User: The target is a DUF721 domain-containing protein from Porphyromonas.

Target sequence: MVLLLILRTMRHYKTEKIGSLLQKKRYELDVLKLVKQYKELSTAWANIPDPTLQKIKVNHQITQDNTLQIVCPSSVALTYVRQRRDIIESSLRGFMSAHLIKSLEIIIK

Starting binder: PSPAERARLERLMDRLERILENLIRRIDRNRARLEAAEKAGGKKGEREAARLRRMIHQLKVSLAKAMIMLENAANQL

Model: Structures and outcomes here are computed rather than measured, with each effect judged by comparing predicted interfaces.

User: What does E21L+I24V+I27L+R53E do to the binder?

Model: It is predicted to be tolerated, without gain, so the starting design stays. Binder position 21 loses its packing against target I18, while V24 lies against target L21 and L22, and L27 still meets target Y27. The conservative changes at 24 and 27 seem to preserve the hydrophobic fit.

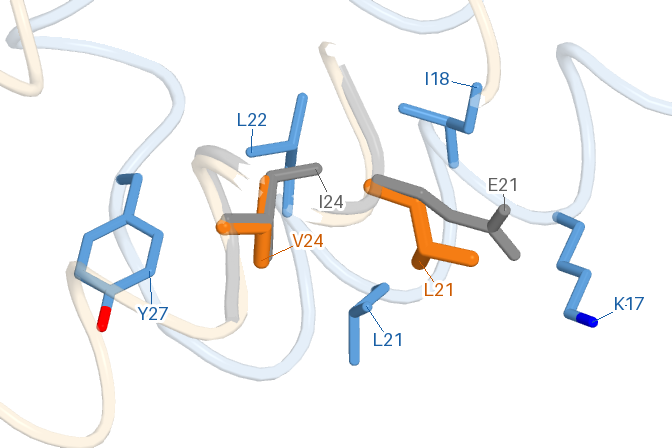
I24V and E21L, with old side chains gray, new ones orange, and target K17, I18, L21, L22 and Y27 blue. In every panel, a dashed line is a polar contact in that particular model; the discussion ignores those that don't recur across predictions.

User: And E35D alone?

Model: Computed binding is essentially unchanged, and the substitution is not kept. Neither acidic side chain makes a lasting contact with the target.

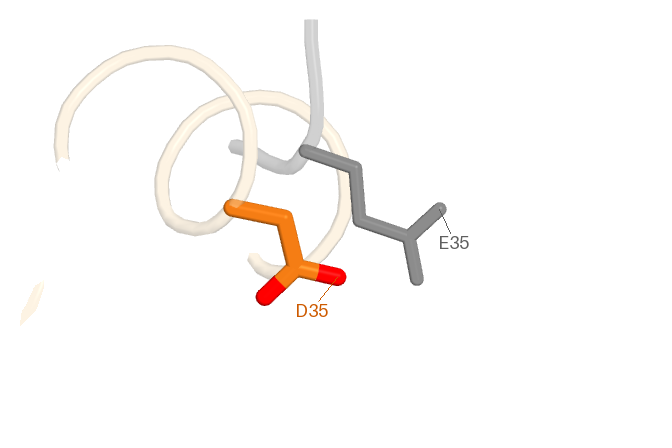
E35D, with no target residue near enough to draw.

User: What about R31E?

Model: R31E is predicted to strengthen binding and becomes the best design so far. The arginine rested against target Y27. The glutamate only grazes that ring, and binder D28 gains a hydrogen bond to it. Removing the long, positive side chain may let the tyrosine settle beside D28.

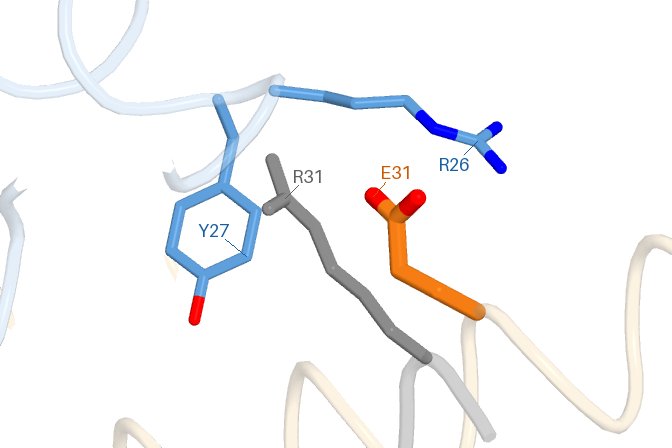
R31E beside target R26 and Y27.

User: With E31 in place, how does E10Y+Q58N+L70W+N75D fare?

Model: The calculation is indifferent to it, so it is set aside. Binder Y10 reaches target L7, and W70 adds target T15 to the existing I18 contact. The shorter N58 loses a hydrogen bond to target Q61, and position 75 stays out of contact. Gains and losses may cancel.

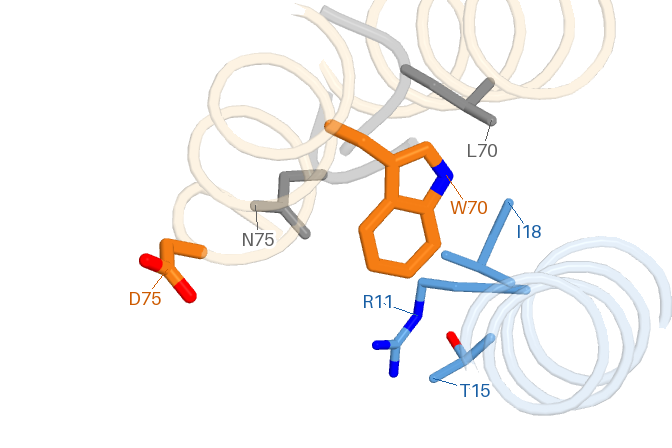
L70W and N75D with target R11, T15 and I18.

User: What happens with E17D+R53K+K60L+L77H?

Model: Computed binding goes down. Binder E17 formed salt bridges with target K14 and K17, which the shorter aspartate loses. L60 still touches target Y27 but gives up the lysine's salt bridge to target D30 and packing against V31. The binder also shifts. Lost charge pairs are a plausible cause, though no substitution is isolated.

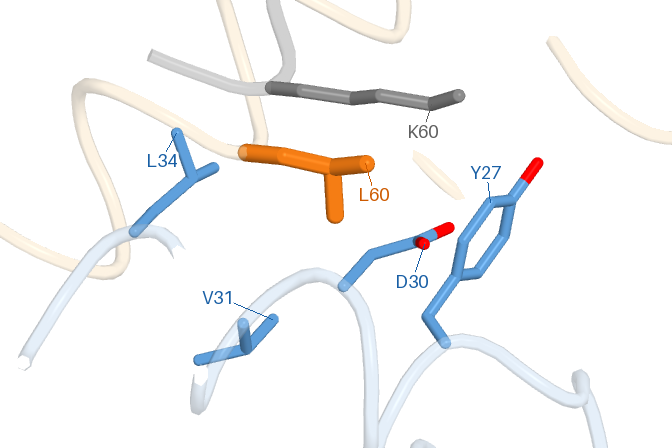
K60L with target Y27, D30, V31 and L34.

User: And I27V+D28N+V61I+I68V?

Model: This candidate is strongly disfavored by the calculation. Neutral N28 keeps the hydrogen bond to target Y27 but loses the salt bridge to target K25. The smaller V68 no longer reaches target V35, and I61 trades target Y38 for L34. Each change looks mild, but the missing charge and thinner packing may add up.

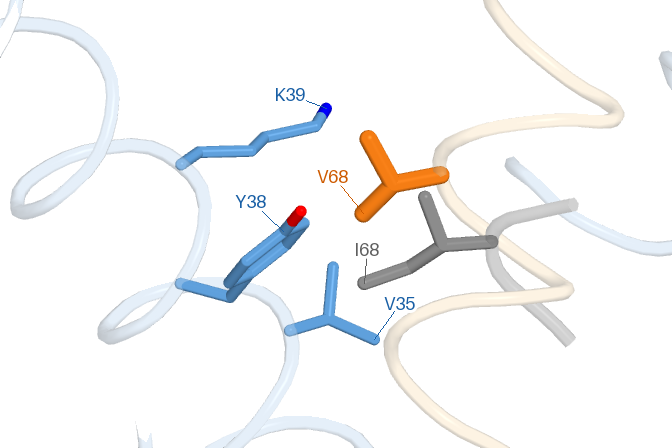
I68V with target V35, Y38 and K39.

User: How about D28S+H57E+Q58M+A74R?

Model: It is predicted to weaken binding greatly. Binder S28 replaces the salt bridge to target K25 with a hydrogen bond. E57 loses the hydrogen bond to the target's I62 backbone, and M58 the one to target Q61. New contacts from R74 to target R8 and T9 apparently cannot repay those polar losses.

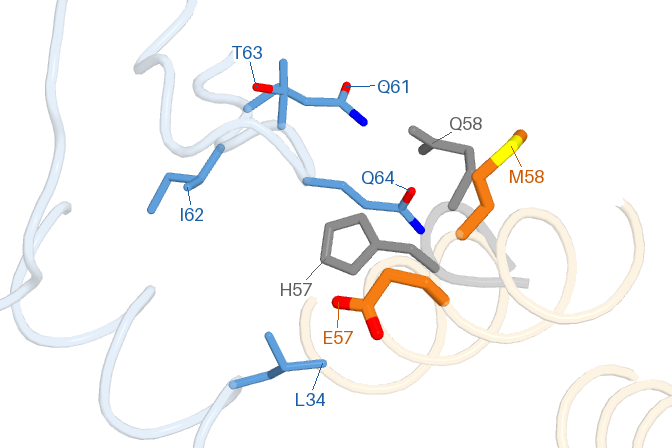
H57E and Q58M near target Q61, I62, T63 and Q64.

User: What does D28Y+V61I+L63A+K65E do?

Model: Computed binding goes down sharply, and the binder changes position. Y28 lacks the salt bridge to target K25, and the small A63 scarcely reaches target V31. Binder K65 lay against target Y38 while hydrogen bonding to target N59 and the H60 backbone. Glutamate, which cannot donate hydrogen bonds as lysine does, loses both.

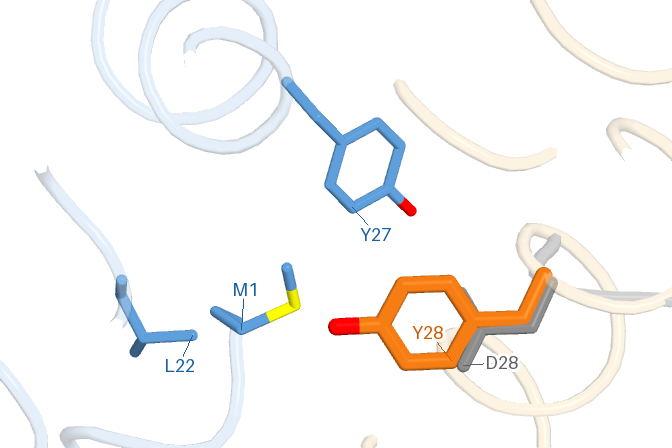
D28Y with target M1, L22 and Y27, the old binder overlaid on the new pose.

User: And E10D+R53K+K65R+E71Y?

Model: This set is predicted to be tolerated, leaving the best design so far unchanged. Binder R65 retains the lysine's contacts with target Y38, N59 and H60, suggesting that either long, positive donor suits the site. Y71 exchanges a salt bridge with target K39 for packing against target T15.

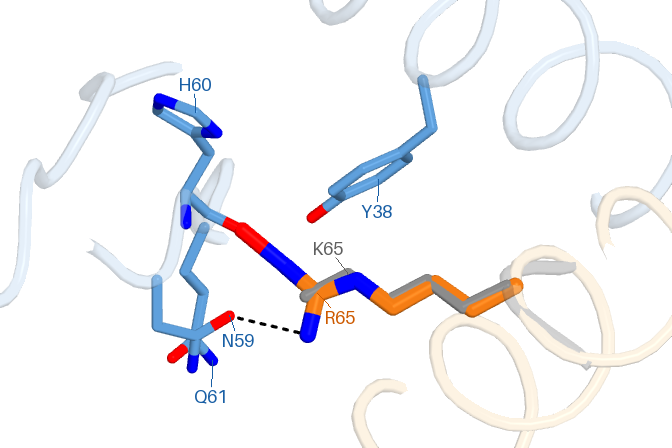
K65R with target Y38, N59, H60 and Q61.

User: What about E10D by itself?

Model: Computed binding holds level, so it is not adopted. The glutamate had no stable partner, whereas D10 forms a salt bridge with target R11, as does binder D14. These added contacts do not explain the flat result.

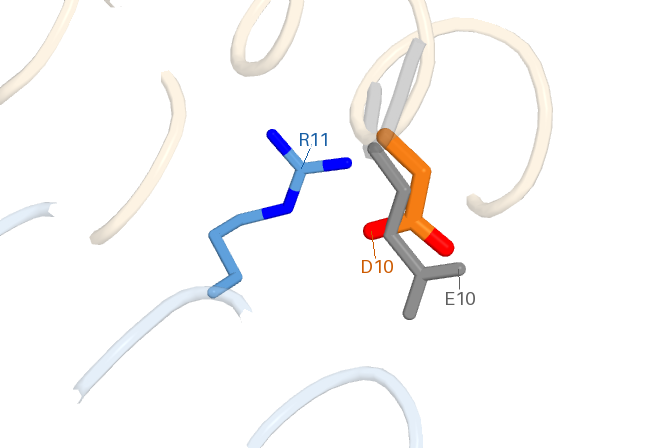
E10D with target R11, the old binder overlaid on the new pose.

User: How does I24L compare?

Model: It is predicted to diminish binding. The side chain moves from target L21 to target Y27, and binder D28 loses its salt bridge with target K25. Since valine was tolerated here in combination, branching close to the backbone may matter more than hydrophobicity alone.

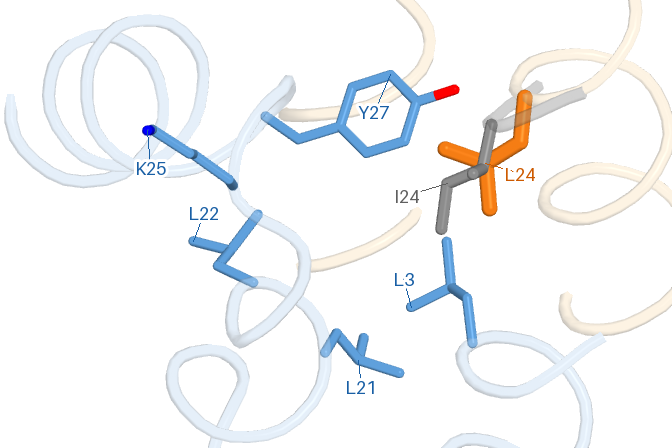
I24L among target L21, L22, K25 and Y27.

User: And I24F+R26Q+R54L+I68V?

Model: The combination is predicted to be very damaging. The bulky F24 meets target L22 instead of L21, and binder D28 loses its hydrogen bond to target Y27. V68 keeps target K39 but loses V35 and Y38. Binder positions 26 and 54 have little or no contact either way, making the changes at 24 and 68 the likelier causes.

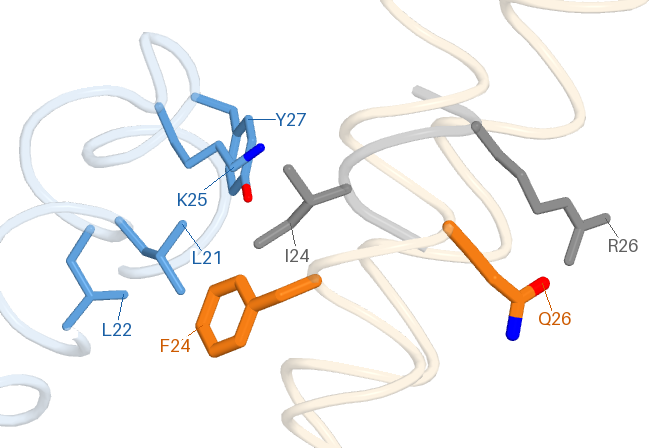
I24F and R26Q with target L21, L22, K25 and Y27.

User: What comes of D28W+V61W+L63Y+A64V?

Model: Computed binding falls steeply. Binder W61 spreads across a broad patch including target L34, Y38 and H60, and V64 adds target Y38. However, the binder shifts, W28 and Y63 lose their contacts, and K65 loses its bond to the target's H60 backbone. The extra bulk probably displaces the interactions around it.

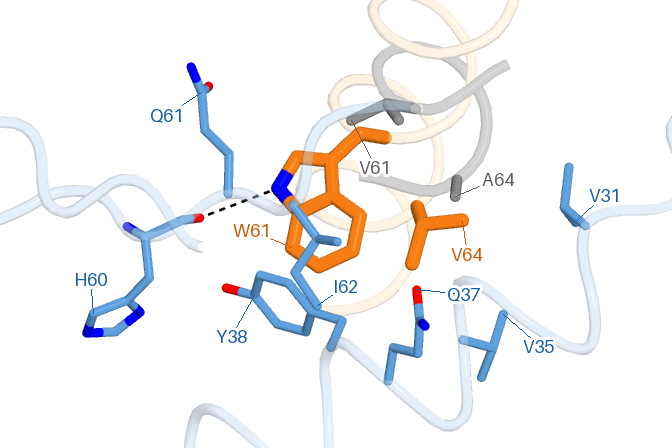
V61W and A64V near target V35, Q37, Y38 and H60.

User: What does K60N do alone?

Model: It is predicted to weaken binding substantially. The lysine lay along target Y27, D30 and V31 and formed a salt bridge with D30, while asparagine merely brushes target V31 and L34. This single substitution shows that the position matters in the model, probably for both reach and positive charge.

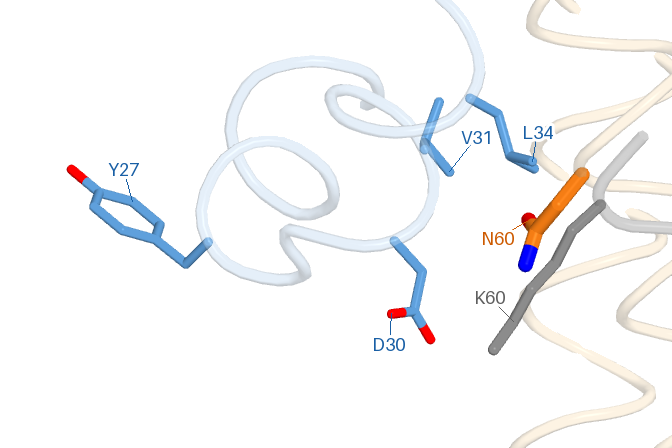
K60N with target Y27, D30, V31 and L34.

User: How about L20I+I27L+V61S+L70H?

Model: This candidate is favored by the calculation and becomes the best design so far, with E31 retained. Binder I20 sits more fully against target I18, and L27 keeps target Y27. S61 swaps packing against target Y38 for a hydrogen bond to target Q61, while H70 touches target K14 as well as I18. Closer packing and the new bond may both help, but their shares cannot be separated.

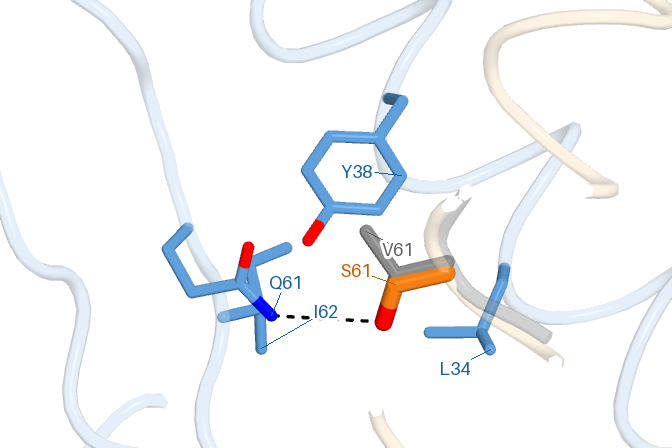
V61S with target L34, Y38, Q61 and I62.

User: From that design, what does L27V+E35Y+L63H+A64I do?

Model: It is heavily disfavored by the calculation, which finds no reliable placement for the binder, so new contacts cannot be read. Previously, binder L63 rested on target V31, and A64 on target L34 and V35. A polar histidine and a larger isoleucine might spoil that close hydrophobic fit.

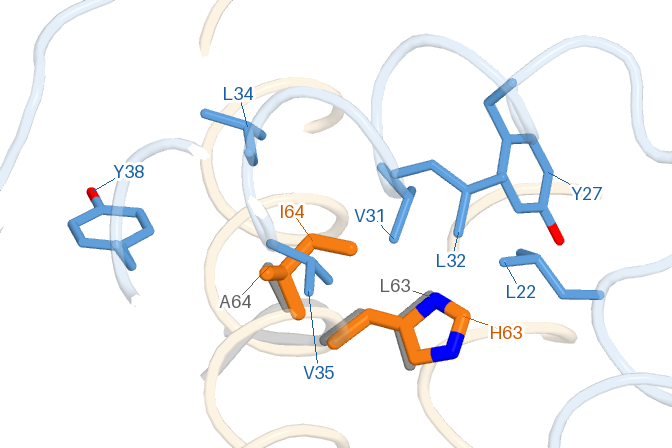
A64I and L63H near target V31, L34 and V35, the variant overlaid on the earlier design's pose.

User: And E17L+S61L+M67L+L77Q?

Model: These substitutions are predicted to diminish binding markedly. The flexible M67 spanned target I18, L22 and V35, but leucine reaches only V35. L61 gives up the hydrogen bond to target Q61 for packing against target L34 and Y38. L17 and Q77 keep their target neighbors, so the changes at 61 and 67 seem more suspect.

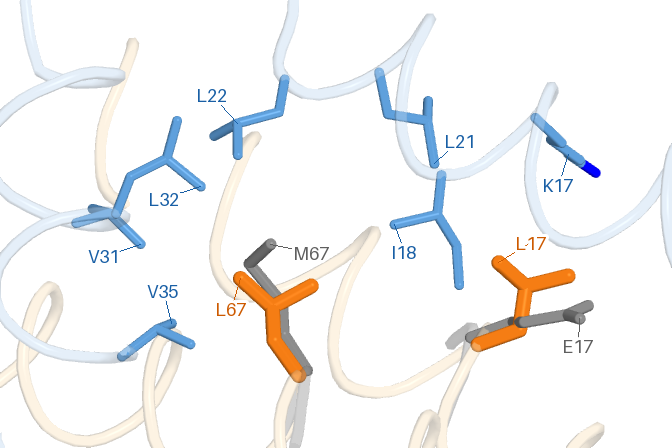
M67L and E17L near target K17, I18, L22 and V35.

User: What about R6Q+S61A+A64R+E71L?

Model: Computed binding drops a long way. Binder R64 leaves the alanine's place against target L34 and V35 to pair with target D30, and the binder shifts. A61 loses the hydrogen bond to target Q61, and L71 the salt bridge to target K39. Arginine may be too large for this site, though it is not tested alone.

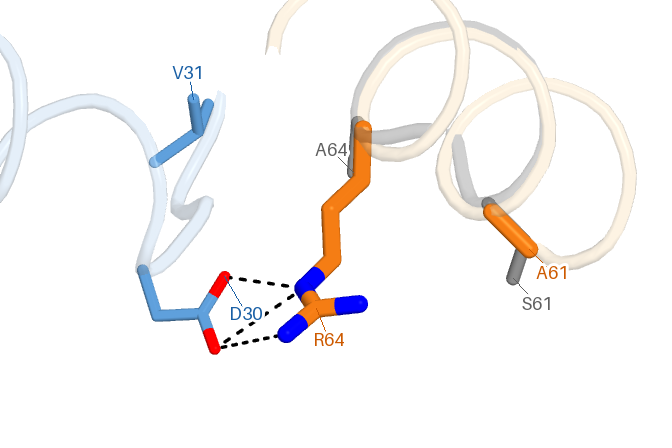
A64R and S61A with target D30 and V31, the old binder overlaid on the new pose.

User: Which design is best overall?

Model: The one carrying L20I+I27L+R31E+V61S+L70H. Its predicted binding is far better than the starting design's, and its interface is modelled with confidence.

Final sequence: PSPAERARLERLMDRLERIIENLIRRLDRNEARLEAAEKAGGKKGEREAARLRRMIHQLKSSLAKAMIMHENAANQL

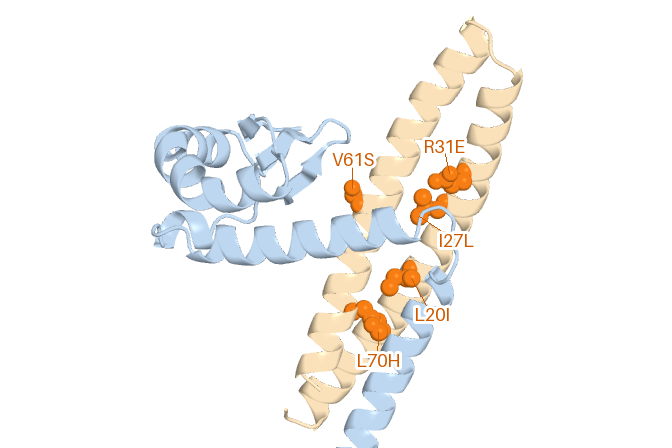
The final complex, with the target pale blue, the binder pale orange, and side chains that differ from the start as orange spheres.

User: What does this target want from a binder?

Model: The predictions favor a closely fitted hydrophobic center bordered by specific polar contacts. On the binder's first helix, that means aliphatic side chains at 20, 24 and 27 against target I18, L21 and Y27, preferably beta-branched at 24. D28 pairs with target K25 and Y27, and glutamate is preferred to arginine at 31.

On the second helix, the favored design sets L63, a small A64, a long M67 and I68 against the target surface around V31, L34, V35 and Y38. It has a long, positive K60 for target D30, lysine or arginine at 65 for target N59 and H60, and hydrogen bonds from H57 and S61 to target I62 and Q61.

The clearest things to avoid are asparagine at binder position 60 and leucine at 24, each disfavored alone. Candidates that remove the charge at 28, enlarge 64, shorten 68 or replace L63 are also disfavored, though always alongside other substitutions. Extra contacts at the edge, such as those from position 10, bring no predicted gain by themselves.